Q: What does it take to bind a surface of beta strands crowded with aspartate and glutamate, whose charges are costly to remove from water? The target is a DUF4097 domain-containing protein: MADVKQVGALLLVTGIGLGIWTWGDKQSDDTHEVSERISTLRLDSPDSDVTVQVGDGSETTVQEKRKYWLLKRDTGFSVDGDTLKLDGDCGWHCRADYVVTVPRGTKVTGDNGSGDLSISGTGAIDLKSRSGEVEVSDVAGDVKLDLTSGDVQVDRLTGRLEVQSTSGDIEASGLKGGPVTVRTTSGDLNVDLAEPNDVTADVTSGDVEVSAPSGAYRIETETRSGEVDNELGDTSTADHTIRATTVSGDVELTARGS

The starting binder is a nanobody, with both chains numbered sequentially: EVQLVESGGGLVQPGGSLRLSCAASGFFFGAKWMSWVRQAPGKGLEWIGRIVPSGSTNYNPSLESLVTISRDNSKNTLYLQMNSLRAEDTATYYCARRVFVLRYGVKKPTYWGQGTTVTVSS

Predicted complex (target, then binder):
């Protein structure tokens, strides 16, 4: 009686301990179809790596890659009307990353605490992020990004671009269809216009580079501790203004051939 | 852990062609911008080009006629096709992420591999 109970208890404790330890580190990769037609993806502080891409039709899918201890419990997204909300809350000791496929023209809004954001092919973007890298490409619509820390890369945007950061580099290229405003306190700025437009590129500590098609521009440049190299000229009656300033660093304006 | 492993380098004659490969792991490759950079002996880093998730590319204008970047997201593999190679194309070639390009050079990439060496010589 005691030997059987004692052996049974020891085996259960040992087996449970080993079983829990080996079963506690789990992963899942699940794809969910969203039956509602989605026009807006809202990030509600998921603290996740989030990829947003577009598909061929009106379908929306959420691929959820979870790492969790013991038991898989919840999904980190929900739907309210035509808005897909992504909060990343997948339960106790659970971290999730997302790949969301949405219809073309879907807007992306909200905020992400930490984690990398990769967004391609969507409509307008209005996002905040505390930390992590942001890559945005092939967007038709206005883009507004407000970061505390992390680098921003934007390529092929038709619309207005507004990027503000405290720390990190900002590189934006293939820009058309709207004015460009990029600002950081510390980091380098590189703006490459696909067509003439207004630019405001300001940093306190770092270099500013602006490349634009050959043409007439009003130019406003300044650095306190560095050099200015301006290949665009300065035409006071021009329709578009390029403003590029830093305090500690160089300013370079480059003309691309016609 | 992000890993980038280049392969396909070697000795090639002037005018020849070579395709380099980069095997990627430790991240969602299909969602990330990828770049090729190179470093000739005794020189700084030179940006070759980049490819975004849609497959669209941007190239260093001085190299655009010589190179093609492609990706196979199902195999997590990045490719660099080089044609009409010249002695000046002798370099170590690197697959990289988070490459920022400035007029005067390339900032050190956040993630890059050990490189593969290409030698163009008679």
């Amino acid at each position: 009686m005691a030997d059987v109970k004692q052996v049974g208890a020891l085996l259960l404790v040992t087996g449970i301990g080993l079983g829990i330890w080996t079963w506690g580190d789990k992963q899942s990769d699940d794809t969910h179809e969203v039956s509602e037609r989605i026009s807006t993806l809202r990030l509600d502080s998921p603290d996740s790596d989030v990829t947003v891409q577009v598909g061929d039709g009106s379908e929306t899918t959420v691929q959820e890659k979870r790492k969790y201890w013991l038991l898989k419990r919840d999904t980190g997204f929900s739907v309210d009307g035509d808005t897909l909300k992504l909060d990343g809350d997948c339960g106790w000791h659970c971290r999730a990353d997302y790949v969301v496929t949405v219809p073309r023209g879907t807007k992306v809004t909200g905020d992400n605490g930490s984690g990398d954001l990769s967004i391609s092919g969507t409509g307008a973007i209005d996002l905040k992020s505390r930390s992590g890298e942001v890559e945005v490409s092939d967007v038709a619509g206005d883009v507004k990004l407000d970061l505390t820390s992390g680098d921003v890369q934007v390529d092929r945007l038709t619309g207005r671009l507004e990027v503000q950061s405290t720390s990190g580099d900002i590189e934006a290229s293939g820009l058309k269809g709207g004015p460009v405003t990029v600002r950081t306190t510390s980091g380098d700025l590189n703006v490459d216009l696909a067509e003439p437009n207004d630019v405001t590129a300001d940093v306190t500590s770092g270099d500013v580079e602006v490349s634009a098609p050959s043409g007439a521009y009003r130019i406003e440049t300044e650095t306190r501790s560095g050099e200015v190299d301006n290949e665009l000229g300065d035409t006071s009656t021009a329709d578009h203004t390029i403003r590029a300033t830093t305090v500690s660093g160089d300013v370079e304006l480059t003309a691309r051939g016609s | 852990e992000v890993q980038l492993v280049e392969s396909g380098g070697g000795l090639v004659q002037p005018g020849g062609s070579l395709r380099l490969s980069c095997a990627a792991s430790g991240f969602f490759f299909g969602a990330k911008w990828m770049s090729w950079v190179r470093q000739a002996p005794g020189k700084g880093l030179e940006w070759i080009g980049r490819i975004v998730p849609s497959g669209s590319t941007n190239y260093n204008p001085s190299l655009e006629s010589l190179v093609t970047i492609s990706r196979d997201n199902s195999k997590n593999t990045l490719y660099l096709q080089m044609n009409s190679l010249r002695a000046e194309d002798t370099a170590t070639y690197y697959c990289a992420r988070r490459v920022f390009v400035l007029r005067y050079g390339v900032k050190k990439p956040t993630y890059w591999g050990q490189g593969t060496t290409v030698t163009v010589s008679s």

A: In general, buried carboxylates need partners to replace that water. All structures and outcomes here come from computation, not experiment.

Q: With Trp33 to Phe in CDR1, does the binder become less sticky toward the target?

A: No, it is predicted to become stickier, and the mutation is kept. Both residues make a backbone hydrogen bond to target Glu135 and lie against Ser137, Gln153 and Asp155. Phe trades contact with target Val154 for Val136, while binder Val52 reaches target Asp155. The smaller ring may sit more comfortably on these strands.

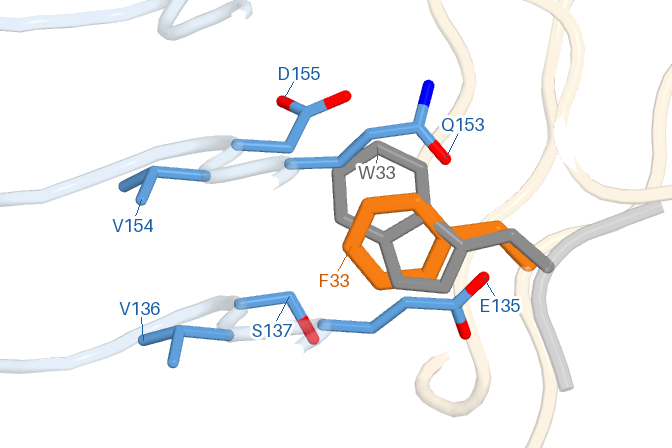
Trp33 to Phe near target Glu135, Val136 and Val154, with the old side chain gray, the new orange and target residues blue. Throughout, dashed lines are the polar contacts of just the one model drawn; the text goes by what most predictions agree on, which may be fewer bonds.

Q: Is Ala31 to Tyr, also in CDR1, likely to harm binding?

A: Yes, it is predicted to be harmful, so Ala stays. Ala rests against target Thr51. Tyr hydrogen-bonds to target Asp29 and the backbone of Glu64 and Lys65, but with the nanobody docked differently, suggesting that the original arrangement cannot accommodate the ring.

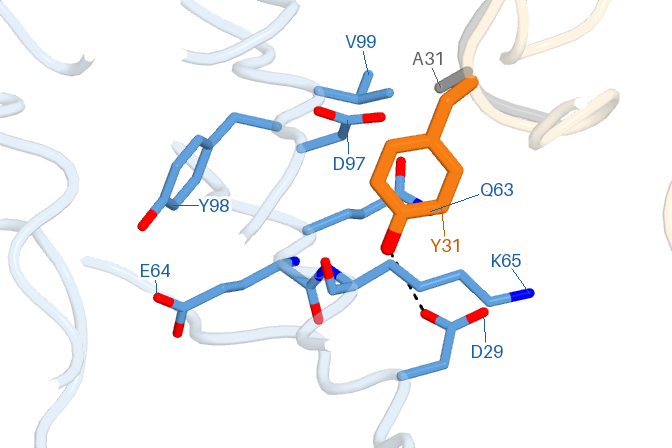
Ala31 to Tyr near target Asp29, Glu64 and Lys65, with the old binder laid onto the new pose.

Q: Up, down or flat: binding after Arg103 to Thr in CDR3?

A: Flat, by prediction, so the best design so far stands. Arg forms salt bridges with target Asp229, Glu231 and Glu252. Thr loses them but keeps the backbone hydrogen bond to Glu209 and adds a side-chain bond there, which may compensate.

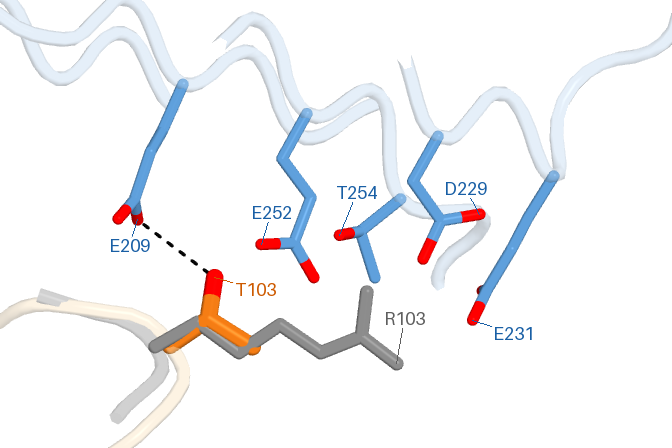
Arg103 to Thr beside target Glu209, Asp229, Glu231 and Glu252.

Q: Does Arg103 to Asn make the binder less sticky?

A: No, it is modelled as stickier, and Asn is carried forward. Of Arg's contacts, only the backbone bond to target Glu209 remains, while binder Phe100 shifts from target Asp151 and Gln153 toward Asp188. The salt bridges seem dispensable, though the contacts do not explain why Asn outdoes Thr.

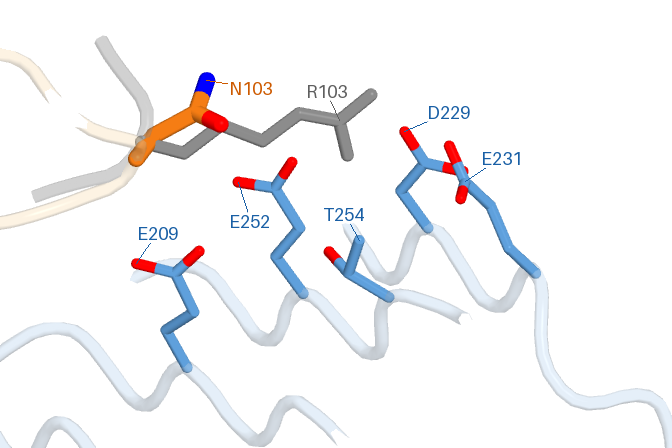
Arg103 to Asn beside target Glu209, Asp229, Glu231 and Glu252.

Q: Is pairing Ser56 to Tyr in CDR2 with Phe100 to Ser in CDR3 likely to hurt?

A: Yes, binding is expected to weaken, and neither is kept. Tyr56 lies against target Asp155 and Arg156 but lacks serine's hydrogen bond to Arg156. Ser100 offers a hydrogen bond to target Asp169 where the ring covers Asp169, Ile170, Glu171 and Asp188. Binder Val101 also loses its backbone bond to target Glu171. This mutant alone cannot apportion the blame.

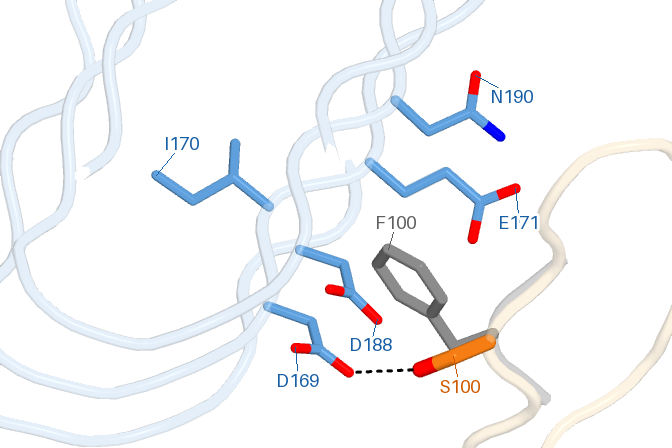
Phe100 to Ser near target Asp169, Ile170, Glu171 and Asp188.

Q: Up, down or flat after Lys32 to His in CDR1 with Leu102 to Phe in CDR3?

A: Far down in predicted binding, so both are dropped. His32 loses lysine's hydrogen bond to target Ser118 and only grazes Glu135. Phe102 meets target Asp188 and Asn190 instead of Glu209, and the nanobody shifts. Either mutation could be responsible.

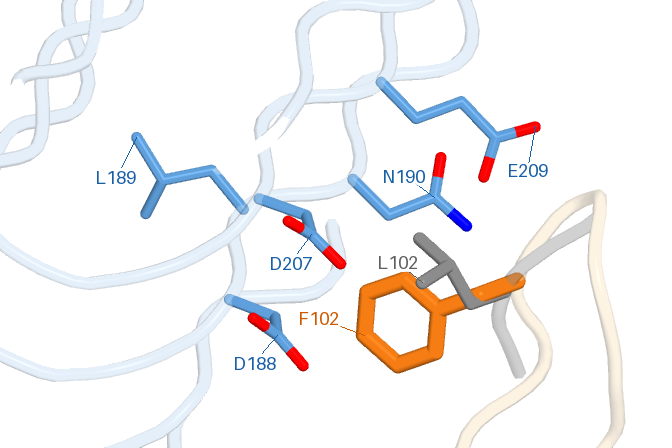
Leu102 to Phe near target Asp188, Asn190 and Glu209.

Q: With Phe33 to Trp and Phe100 to Ile, does the binder become less sticky?

A: Yes, far less sticky in the prediction, and both phenylalanines stay. Trp33 exchanges target Val136 for Val154. Ile100 touches target Asp151 and Gln153, leaving the patch around Asp169 and Glu171, and binder Leu102 loses target Glu209. A branched side chain may substitute poorly for a flat ring, but its effect is not isolated.

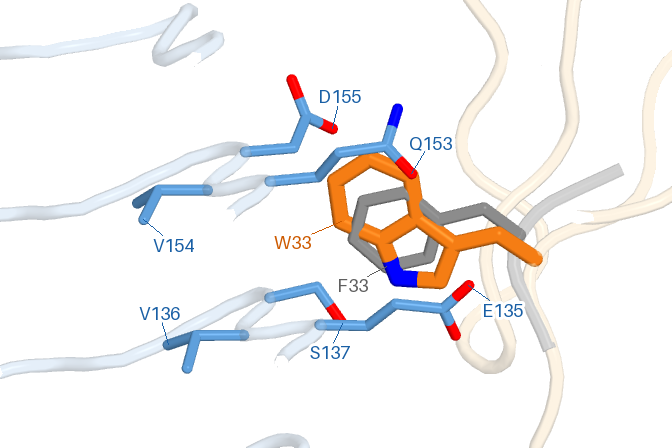
Phe33 to Trp near target Glu135, Val136 and Val154.

Q: Is Val52 to Tyr in CDR2 with Lys107 to Asn in CDR3 likely to be harmful?

A: Yes, the computed harm is large, and the mutant is set aside. Tyr52 hydrogen-bonds to target Asp155 but gives up Ser137, and binder Phe33 loses target Val136 and Asp155. Asn107 forfeits lysine's salt bridges to target Asp169 and Asp188. Crowding, lost charge pairing or both could explain it.

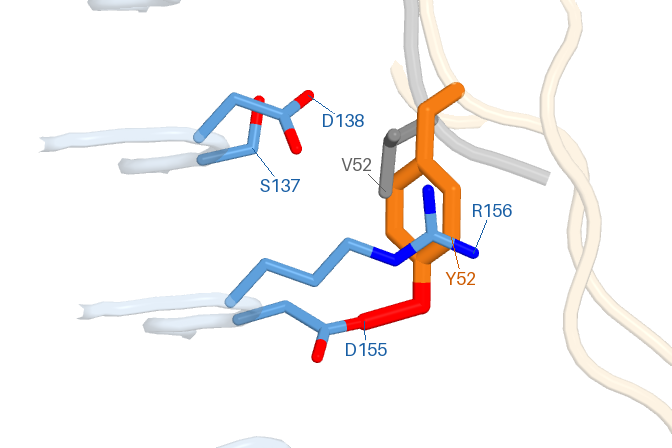
Val52 to Tyr among target Ser137, Asp138, Asp155 and Arg156.

Q: Up, down or flat: binding after Phe33 to Trp alone?

A: Sharply down, as modelled, so Phe stays. Contact with target Val136 goes again, as do the hydrogen bond from binder Lys32 to target Ser118 and the salt bridge from binder Arg50 to target Asp155. The bulkier ring appears to disturb its neighbours. Since Trp alone costs so much, the earlier pairing says little about Ile100.

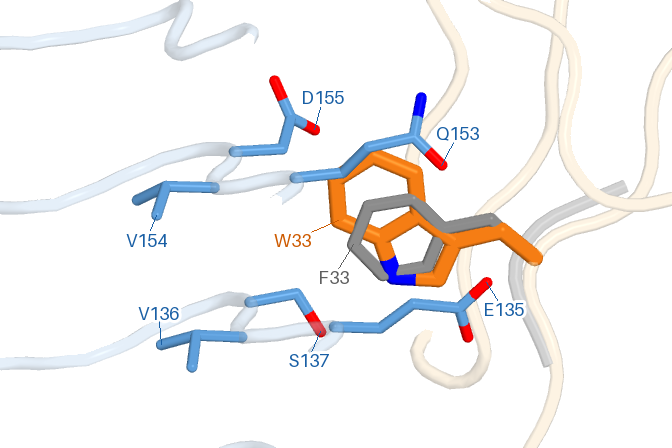
Phe33 to Trp beside target Val136, Ser137, Gln153 and Asp155.

Q: Do Leu102 to Met and Pro109 to Ala, both in CDR3, leave the binder less sticky?

A: No, it is predicted to be stickier, and this becomes the best design so far. Leu touches only target Glu209, whereas flexible, unbranched Met also spreads over Asp188, Leu189, Asn190 and Asp207. Binder Phe100 moves toward target Asp151, Val152 and Gln153. Neither Pro109 nor Ala109 makes lasting contact, but removing proline could reshape the loop, so the credit belongs to the pair.

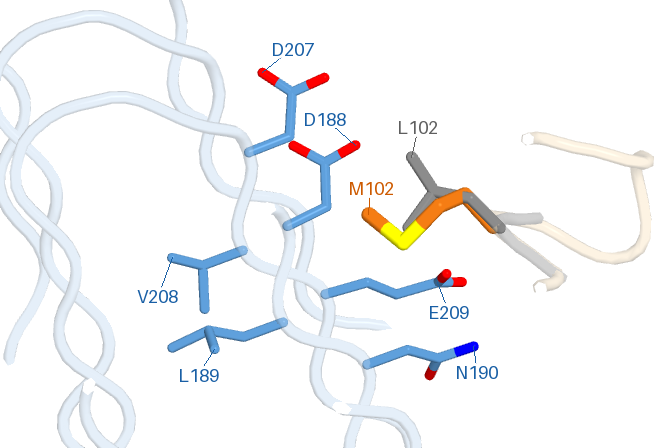
Leu102 to Met near target Asp188, Leu189, Asn190, Asp207 and Glu209.

Q: Is Arg50 to His in CDR2 likely to harm binding?

A: No, the prediction is neutral, and Arg stays. Arg forms salt bridges with target Asp155 and Glu171 and a hydrogen bond with Ser173, while His simply hydrogen-bonds to Asp155. Those bridges may barely repay the cost of shedding water.

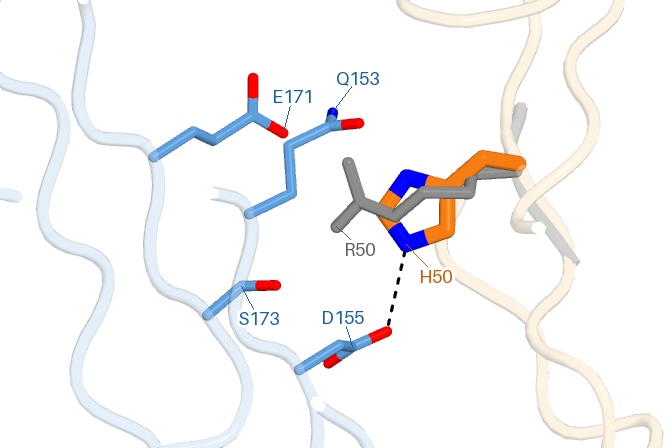
Arg50 to His beside target Asp155, Glu171 and Ser173.

Q: Up, down or flat after Met102 to Lys with Asn103 to Lys?

A: Flat in computed binding, so neither is adopted. Lys102 exchanges methionine's broad contact for salt bridges to target Asp188 and Asp207. Lys103 pairs with target Glu252 but loses the backbone bond to Glu209. The gains and losses plausibly cancel.

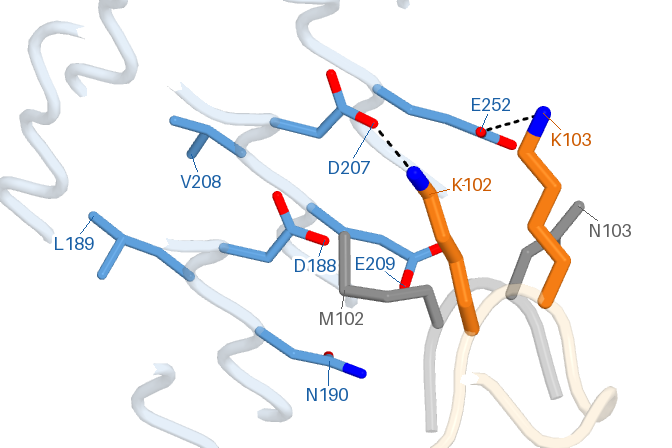
Met102 to Lys and Asn103 to Lys near target Asp188, Asp207, Glu209 and Glu252.

Q: With Phe28 to Thr in CDR1 and Arg98 to Asn in CDR3, is the binder less sticky?

A: No, it is expected to be about equally sticky, and the best design so far is unchanged. Phe28 rests on target Thr51 and Val99, whereas Thr only brushes the latter. Asn98 loses arginine's salt bridges to target Asp116 and Glu133. Binder Lys32 gains a bridge to target Glu135, perhaps offsetting this.

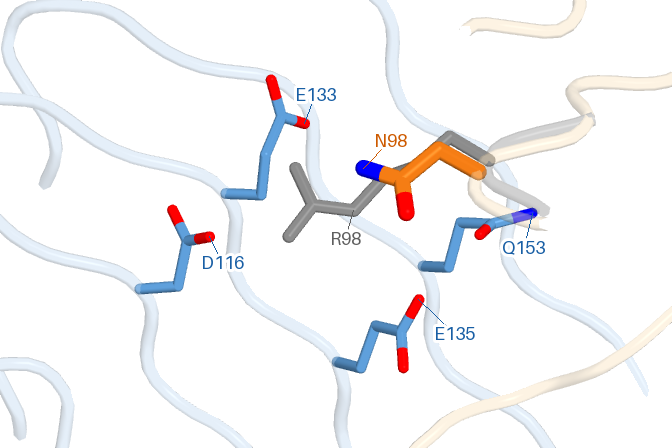
Arg98 to Asn near target Asp116, Glu133 and Glu135.

Q: Is Ser56 to Tyr by itself likely to be harmful?

A: No, it is modelled as neutral, and Ser stays. Tyr again gives up the hydrogen bond to target Arg156 and adds contact with Asp155. That points to Phe100 to Ser as the costly half of the earlier pair, although the surrounding sequence now differs.

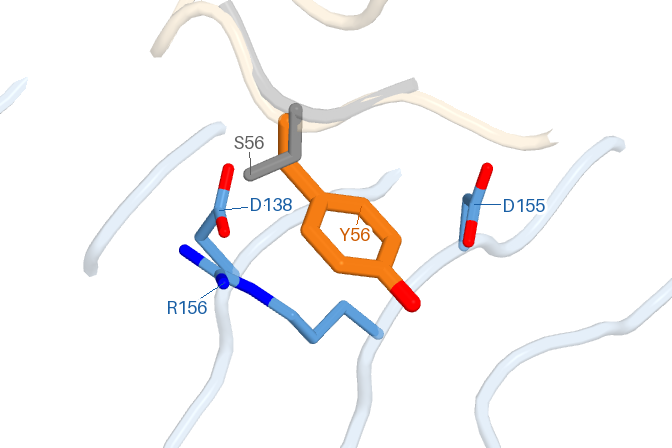
Ser56 to Tyr beside target Asp138, Asp155 and Arg156.

Q: Which design ranks highest overall?

A: The one combining Trp33 to Phe, Arg103 to Asn, Leu102 to Met and Pro109 to Ala, predicted to bind far better than the start: EVQLVESGGGLVQPGGSLRLSCAASGFFFGAKFMSWVRQAPGKGLEWIGRIVPSGSTNYNPSLESLVTISRDNSKNTLYLQMNSLRAEDTATYYCARRVFVMNYGVKKATYWGQGTTVTVSS

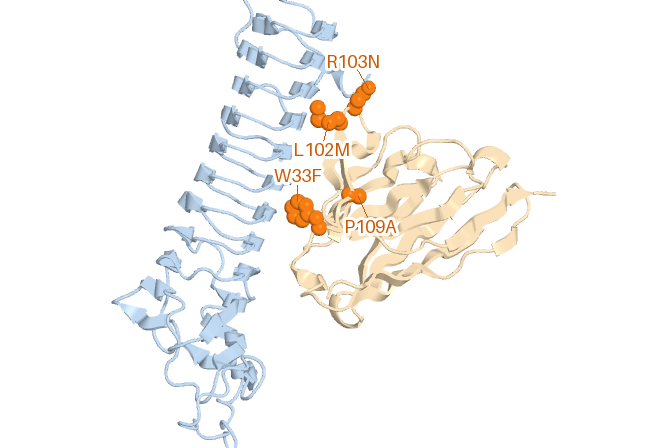
The whole final complex, target pale blue and binder pale orange, with side chains that differ from the start as orange spheres.

Q: What does this target want from a binder?

A: The predictions favor close fit along its strands over added positive charge. Binder residues 33, 99, 101 and 103 make backbone hydrogen bonds to the target. Around these, the favored side chains are Phe rather than Trp at 33, probably a ring at 100, flexible Met at 102 together with Ala at 109, and neutral Asn at 103. Binder positions 50 and 56 tolerate the substitutions tried, as do 28 and 98 jointly.

The predictions argue against bulky Tyr at 31, His32 with Phe102, and Tyr52 with Asn107. Even on so acidic a surface, more salt bridges do not reliably mean better predicted binding.